# Mutating an antibody Fv against a CopG-family protein

The target was a ribbon-helix-helix protein of the CopG family from Desulfolutivibrio: MNAYPALFERNEKGGFVVSFPDLPGCFTEGDTEVEAMTMAVDAMDGYLGLLRSNGEDVPVPSPLSGVAVPPGGFLALVPVPGNDPEPIPVRISVSINQKLLTDIDRRAKREGMTRSGFLAAGARQLLRQLQE

The starting antibody Fv was: VH: EVQLQESGPSLVKPSQTLSLTCSVTGDSIINWIWSWIRKFPGNKLEYMGYIEDDDDTTYHPSLKSRISITRDTSKNQYYLQLNSVTTEDTATYYCARGNGEYWGQGTSVTVSS VL: DIVLTQSPATLSVTPGDSVSLSCRASQSVGDELHWYQQKSHESPRLLIKYATESISGIPSRFSGSGSGTDFTLSINSVETEDFGMYFCQQVKSYPYTFGGGTKLEIK

Predicted structure:
Amino acid sequence: MNAYPALFERNEKGGFVVSFPDLPGCFTEGDTEVEAMTMAVDAMDGYLGLLRSNGEDVPVPSPLSGVAVPPGGFLALVPVPGNDPEPIPVRISVSINQKLLTDIDRRAKREGMTRSGFLAAGARQLLRQLQE
Amino acid sequence: EVQLQESGPSLVKPSQTLSLTCSVTGDSIINWIWSWIRKFPGNKLEYMGYIEDDDDTTYHPSLKSRISITRDTSKNQYYLQLNSVTTEDTATYYCARGNGEYWGQGTSVTVSS
Amino acid sequence: DIVLTQSPATLSVTPGDSVSLSCRASQSVGDELHWYQQKSHESPRLLIKYATESISGIPSRFSGSGSGTDFTLSINSVETEDFGMYFCQQVKSYPYTFGGGTKLEIK
């Protein structure tokens, strides 16, 4: 997941103005830290979307340690929403008992799933059951 | 909520290629079977084919020589390409998931000179 | 190809009536038959999967029965929103096929 550093500075009204060192001209504001973060996500997403639609390269995010902070401000990483897609599928090899695999495939078809979809759903269910 | 939306041209000339996109939101297109179905004038439905993991496809035998179903997991979209269309390909085209629990709204395509 | 024959072609009823729609397959499809509703200008809606399995969000007045070659969709106490086309689909053998449909209309 990519994220860009953003500078949050208090304005005269007690809210926040947000700027992005790596994204010239990308600004927003919010009345609270949470609202400002929400607005920052939206502003950044729109900015990056415009760059892509124009065929322009998206800037590489700077590390937080490389960004100067004026007095009274703070930095936060603003994650790129919706452009951090589901993890890219990875091809793997596994050994599974033949009878079990037949049952998996039969049930997967009946549910409108693929073999991988059925296995992933089962794994997600087991992971939820085992959380501490 | 899972949603499907077809997009593409509403008018195609005979002998051209019909290309449609199904955009999926609310879930990833991996791990499910995705299909194209069309409805002809007169309420006749035809299951055209489907795509699954590893881009494996299965097509209606009458369409096999001219149909292609593909997907782009990074865009969460899958596609229909139907080559060499004739007026008999005029229909409403639907995308659907799995056992037909989710359908797109359908897109009307007319093949005409 | 497996041919599905739906009957009657048109069924005229009064709201509150109970009705049955028939789908017959040219060869056995086991339980691998689905029922859809399609109203004017809408997409098909899955009502029943695998002959008898209910679908979340579908009113309980819809039920399916049968196996093999003879299948029935039952609507107990038809409501005005139920009028439209009804299709069966077999998913036993590729190419998957649909029936010709039954039109349910107000009397």

The modelled site centred on a short loop, Gly112 to Thr114, and the helices on either side. The heavy chain met this loop and reached out to Pro89 and Arg91, while the light chain gathered around Arg110 in the preceding helix.

Heavy- and light-chain residues carry the prefixes H: and L:, and target residues carry none. Numbering is sequential along each chain, not by an antibody scheme. Nothing was measured: all structures and effects on binding are model predictions. Each candidate was made from, and compared with, the parent sequence, meaning the best design up to that point.

## H:I30L

H:Ile30, in CDR-H1, rested against Pro89. Swapping it for leucine was predicted to leave binding about the same, and the parent sequence stayed. Leucine kept the contact, suggesting that the proline did not discriminate between these hydrophobic isomers.

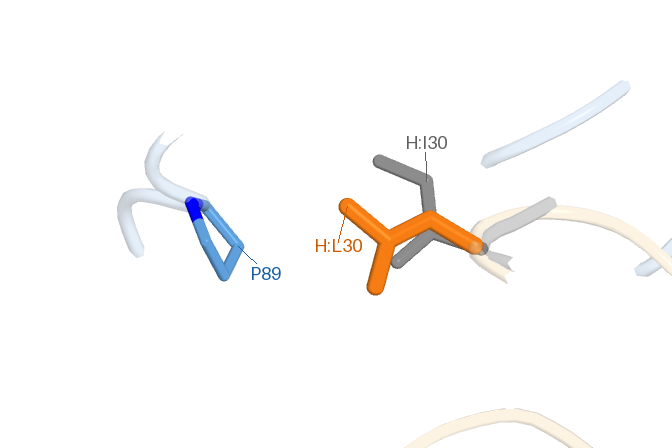
H:I30L beside Pro89, with the old side chain in gray, the new one in orange and the target in blue. Each close-up shows one of several predicted models, with close polar atoms joined by dashes; the text goes by what most predictions agree on, which may be fewer bonds.

## H:I33R

H:Ile33 packed against Gly112 and Met113, and its backbone hydrogen-bonded to that of Gly112. With arginine, expected affinity hardly moved, so the mutation was dropped. The backbone bond survived, while the packing gave way to a hydrogen bond with the Lys109 backbone, perhaps an even trade.

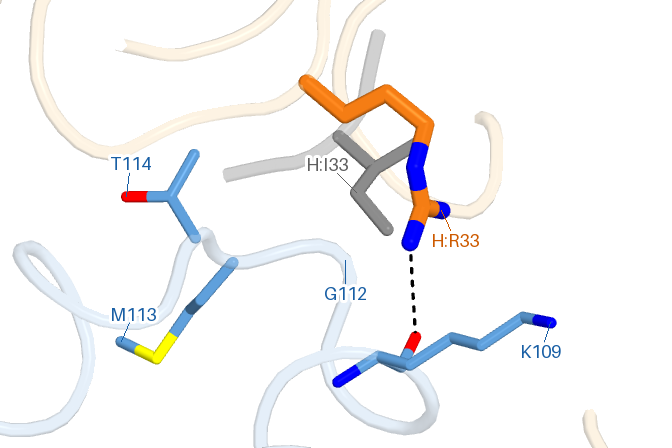
H:I33R with Lys109, Gly112, Met113 and Thr114.

## L:E53P

L:Glu53, in CDR-L2, formed a salt bridge with Arg110. The proline candidate was expected to bind about as well and was not kept. Proline made no lasting target contact, so this bridge seemed dispensable, possibly because L:Asp31 also paired with the arginine.

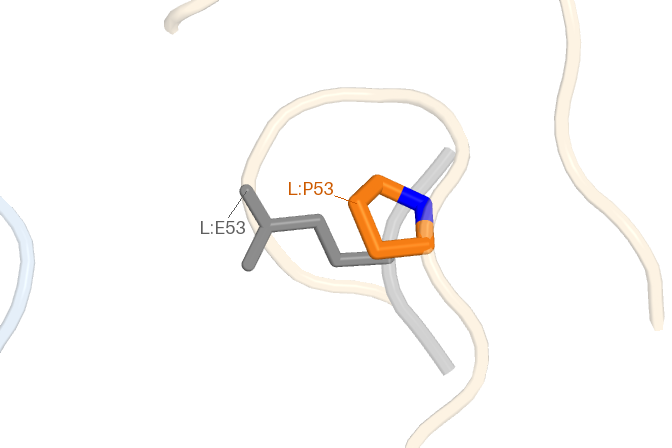
L:E53P, with the old binder laid onto the new pose and no target residue close enough to draw.

## H:D53G/H:G98P/L:Y50K

H:Asp53 hydrogen-bonded to Thr114 and Ser116, and H:Gly98 grazed Gly112. L:Tyr50 lay against Arg110 and hydrogen-bonded to its backbone. Together, the mutations had little predicted effect on binding and were set aside.

The pose shifted. H:Gly53 lost the aspartate's bonds, H:Pro98 still only grazed Gly112, and L:Lys50 put positive charge beside Arg110, whose bridge to L:Glu53 disappeared. New contacts, from H:Ile30 to Thr114 and from H:Ile33 and H:Tyr50 to Lys109, may have compensated.

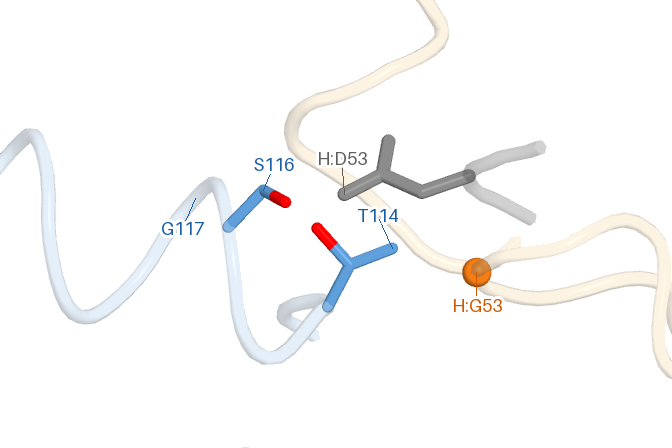
H:D53G with Thr114, Ser116 and Gly117.

## H:I30V

Here H:Ile30, the partner of Pro89, was shortened to valine. No real change in affinity was predicted, and isoleucine remained. Valine had no consistent target contact, which suggested that touching Pro89 contributed little.

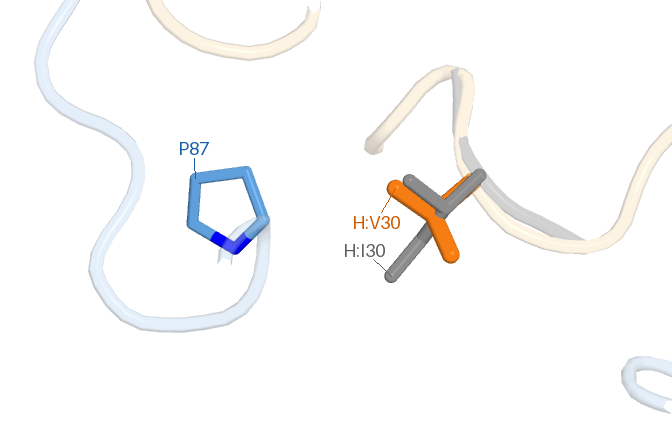
H:I30V near Pro87, with the old binder laid onto the new pose.

## L:Y50N

Asparagine replaced the tyrosine that covered Arg110 and bonded to its backbone. Predicted binding was similar, and the parent sequence stood. The smaller residue scarcely reached Arg110, and H:Asn99 also lost its bond to that residue's backbone. The contacts did not explain why these losses cost so little.

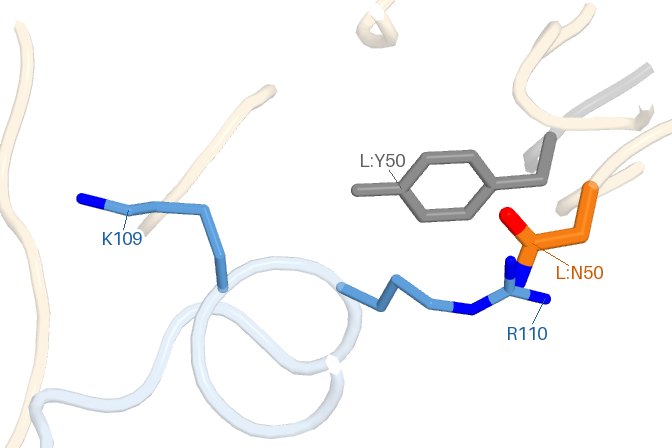
L:Y50N with Lys109 and Arg110.

## H:E52I/H:D54T/L:Y50W

In CDR-H2, H:Glu52 brushed Thr114 and H:Asp54 formed a salt bridge with Arg91; L:Tyr50 sat on Arg110. This candidate was expected to be neither a stronger nor a weaker binder, and was not adopted.

H:Ile52 remained marginal, H:Thr54 lost the bridge, and tryptophan packed on Arg110 without the hydrogen bond. Gains elsewhere may have balanced this: H:Ile30 bonded to Thr114, H:Asp53 bonded to the Ser116 backbone, and H:Thr73 met Pro89.

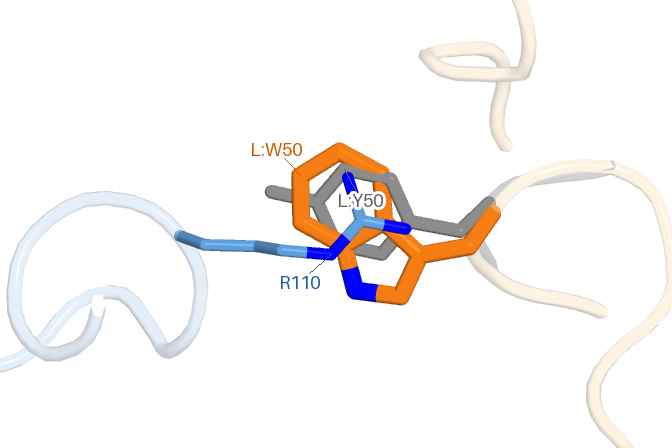
L:Y50W beside Arg110, with the old binder laid onto the new pose.

## L:Y50V

The ring of L:Tyr50 against Arg110 was exchanged for a small branched side chain. Expected affinity stayed level, so valine was not retained. It still touched Arg110, which lost its bonds to H:Asn99 and L:Glu53 but gained a salt bridge with L:Glu32. The arginine could apparently switch among nearby acids.

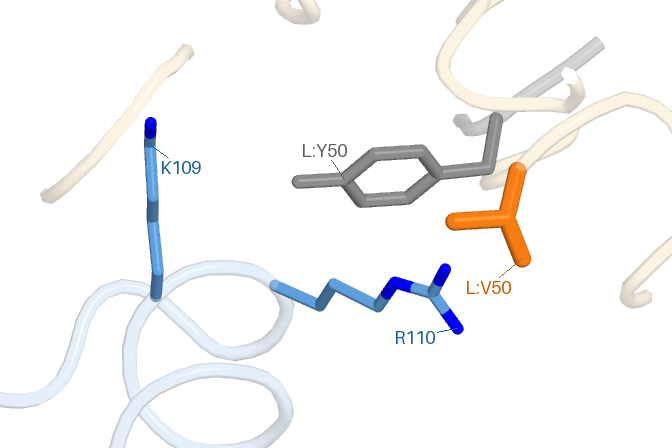
L:Y50V with Lys109 and Arg110.

## H:N31G/H:D56I/L:I55M

H:Asn31 bonded backbone to backbone with Thr114, and both touched and hydrogen-bonded to Gly117. H:Asp56 and L:Ile55 had no regular target contacts. The combination left predicted binding essentially unchanged and went no further.

Glycine lost the Gly117 contacts but kept the backbone bonding to Thr114, which needs no side chain and may have been what mattered. The other mutated residues stayed out of the interface.

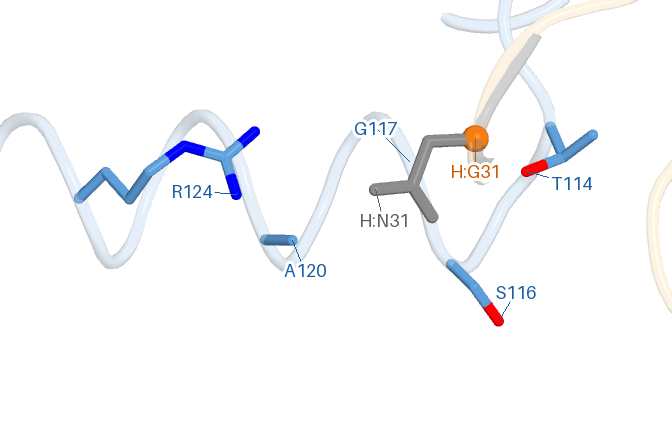
H:N31G with Thr114, Ser116, Gly117, Ala120 and Arg124.

## H:G98L

H:Gly98, in CDR-H3, made only glancing contact with Gly112. Leucine was predicted to strengthen binding greatly, and this candidate became the parent sequence.

H:Leu98 packed against Lys109 and Gly112, and the pose shifted. H:Ile33 gained packing on Lys109 and Thr114, and H:Ile30 gained a backbone bond to Thr114, although H:Asn99 lost its bond to Arg110. A target glycine leaves room for a partner's side chain, and leucine probably filled that space, seating the loop more snugly.

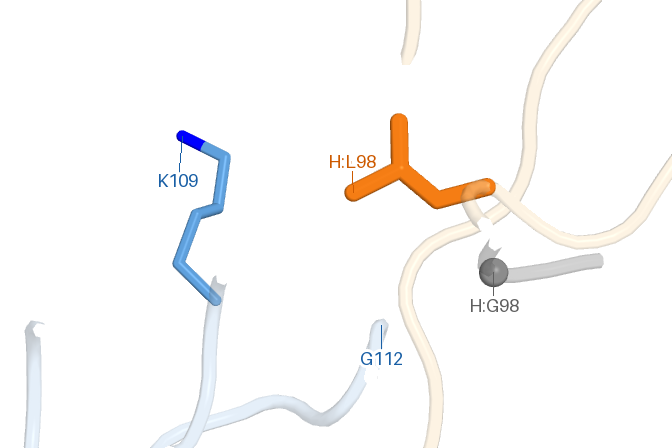
H:G98L with Lys109 and Gly112, with the old binder laid onto the new pose.

## H:G100Q/H:Y102Q

Neither H:Gly100 nor H:Tyr102, further along CDR-H3, contacted the target steadily. The paired glutamines were expected to enhance affinity, and both were carried forward.

H:Gln100 hydrogen-bonded to the Glu111 backbone and H:Asn99 bonded to the backbones of Lys109 and Arg110, while H:Gln102 made no stable contact. Carbonyls at a helix end often lack partners, so amide side chains plausibly suited this spot. Neither mutation was tested alone, leaving the credit shared.

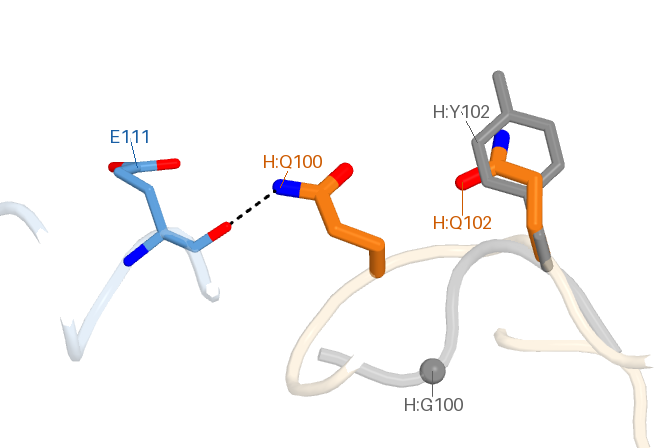
H:G100Q/H:Y102Q near Glu111, with the old binder laid onto the new pose.

## H:L98I/L:D31K/L:Y50A

H:Leu98 pressed on Lys109 and Gly112, while L:Asp31 and L:Tyr50 held Arg110 through a salt bridge, packing and a hydrogen bond. The result was expected to be a much weaker binder and was discarded.

Isoleucine kept only the Gly112 contact, L:Lys31 had no steady partner, and alanine hardly reached Arg110. H:Asp53 gained a bond to Thr114. Stripping Arg110 of its partners was a likely cause, though this candidate could not separate the mutations.

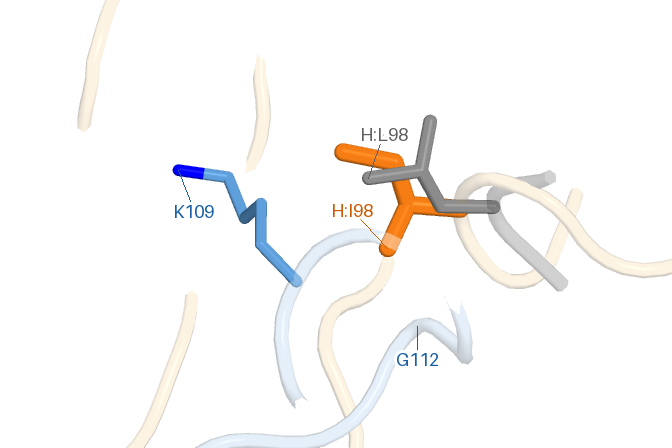
H:L98I with Lys109 and Gly112.

## L:Y50E

Glutamate took the place of L:Tyr50, which still lay on Arg110 and bonded to its backbone. This was predicted to weaken binding sharply, so tyrosine stayed.

The glutamate packed on Arg110 and formed a salt bridge, but the backbone bond and the L:Glu53 bridge were lost. Another acid may have overcrowded an already negative patch. Alternatively, tyrosine may have mattered more in the shifted pose, since the tolerated replacements all preceded H:G98L.

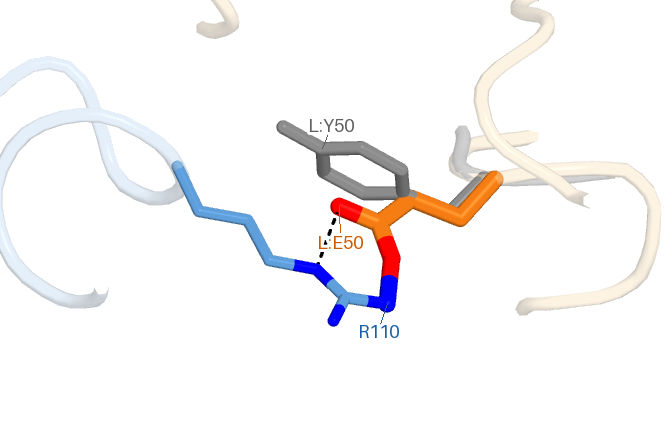
L:Y50E beside Arg110, with the old binder laid onto the new pose.

## H:E52D/H:L98I

H:Glu52 lightly touched Thr114, and H:Leu98 contacted Lys109 and Gly112. Affinity was expected to be comparable after both mutations, and the parent sequence was retained.

Aspartate stayed peripheral, isoleucine packed only on Gly112, and H:Asn99 lost its Arg110 bond. Isoleucine thus seemed acceptable, pointing to the light-chain mutations as the likelier problem in H:L98I/L:D31K/L:Y50A.

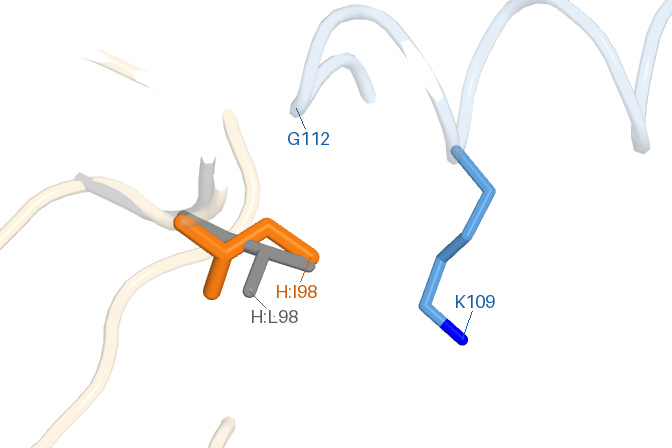
H:L98I with Lys109 and Gly112, with the old binder laid onto the new pose.

## H:N31Y/H:D54E/L:Y94D

H:Asn31 bonded to Thr114 through its backbone and touched Gly117, H:Asp54 paired with Arg91, and L:Tyr94, in CDR-L3, had no steady contact. Expected to be a stronger binder, this candidate became the parent sequence.

H:Tyr31 preserved the backbone bonding and extended across Gly117 to Ala120. H:Glu54 kept the Arg91 bridge, and L:Asp94 remained out of contact. Lys109 gained a salt bridge with H:Glu52 but lost its packing with H:Leu98. A ring covering small helix residues offered a plausible explanation, although no mutation was isolated.

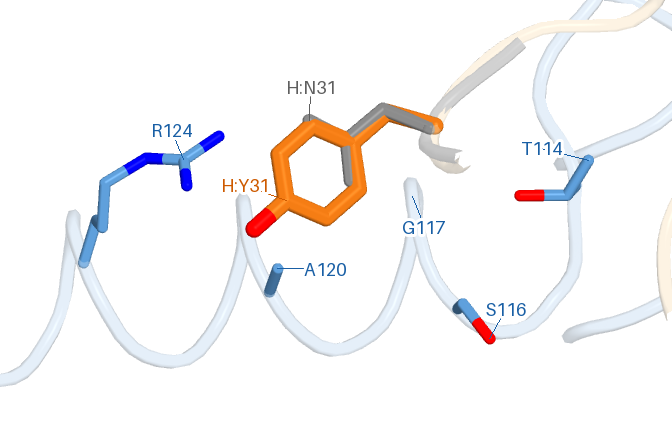
H:N31Y with Thr114, Ser116, Gly117, Ala120 and Arg124.

## H:L98N

H:Leu98, now packed on Gly112 alone, was replaced by the similarly sized but polar asparagine. The mutation was expected to reduce affinity and was rejected.

Asparagine only skimmed Glu111 and Gly112, and both the H:Ile33 packing on Thr114 and the H:Glu52 bridge to Lys109 vanished. Alongside the glycine, proline and isoleucine results, this suggested a need for a sizeable, branched hydrophobic side chain.

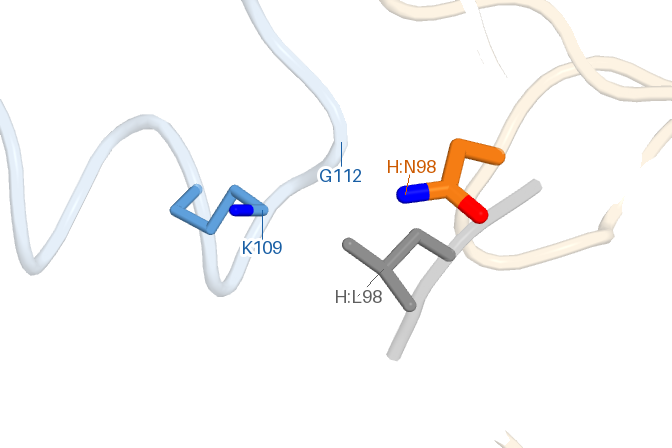
H:L98N with Lys109 and Gly112.

## H:E52R

This mutation reversed the charge of H:Glu52, the salt-bridge partner of Lys109. Predicted binding was little altered, and glutamate was kept.

Arginine sat near the like-charged lysine, and contacts from H:Ile33 to Thr114, H:Tyr50 to Lys109 and H:Asp53 to the Ser116 backbone were lost. A new salt bridge between L:Lys49 and Glu111 and a hydrogen bond from L:Tyr96 to Lys109 may have offset the losses.

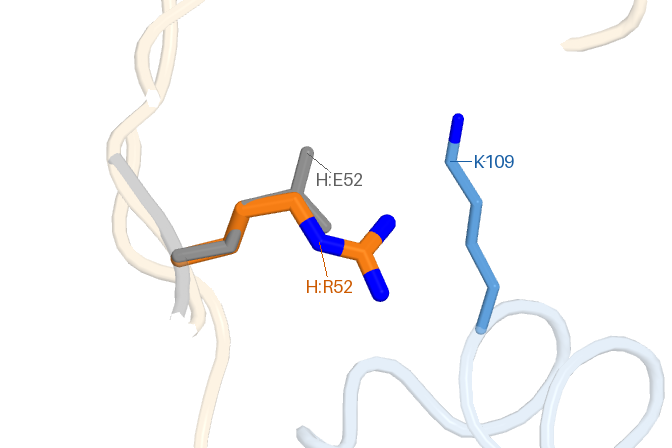
H:E52R beside Lys109, with the old binder laid onto the new pose.

## What the predictions favored

The best design combined H:G98L, H:G100Q/H:Y102Q and H:N31Y/H:D54E/L:Y94D. It had a confidently modelled interface and was expected to be a far stronger binder than the starting Fv.

Its sequence was: VH: EVQLQESGPSLVKPSQTLSLTCSVTGDSIIYWIWSWIRKFPGNKLEYMGYIEDEDDTTYHPSLKSRISITRDTSKNQYYLQLNSVTTEDTATYYCARLNQEQWGQGTSVTVSS VL: DIVLTQSPATLSVTPGDSVSLSCRASQSVGDELHWYQQKSHESPRLLIKYATESISGIPSRFSGSGSGTDFTLSINSVETEDFGMYFCQQVKSDPYTFGGGTKLEIK

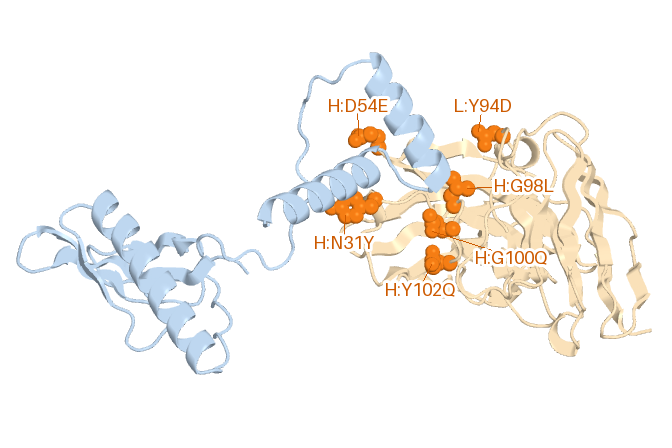
The final complex, with the target in pale blue, the binder in pale orange and side chains that differ from the start as orange spheres.

The predictions favored a close fit around the Gly112 to Thr114 loop. The clearest preference was for leucine, or probably isoleucine, at H:98 against Gly112, beside the backbone hydrogen bonds from H:30, H:31 and H:33. With less certain individual credit, they favored amides at H:99 and H:100 for the backbone of Lys109 to Glu111, and an aromatic ring at H:31 over Gly117 and Ala120.

Around this core, the best design kept H:Asp53 at Ser116, acids facing Arg91 and Lys109, and L:Tyr50 with L:Asp31 and L:Glu53 on Arg110. The Pro89 contact and several individual salt bridges appeared replaceable. The predictions argued against glycine or asparagine at H:98, glutamate at L:50 and, probably, removing the L:31 acid and the L:50 ring together.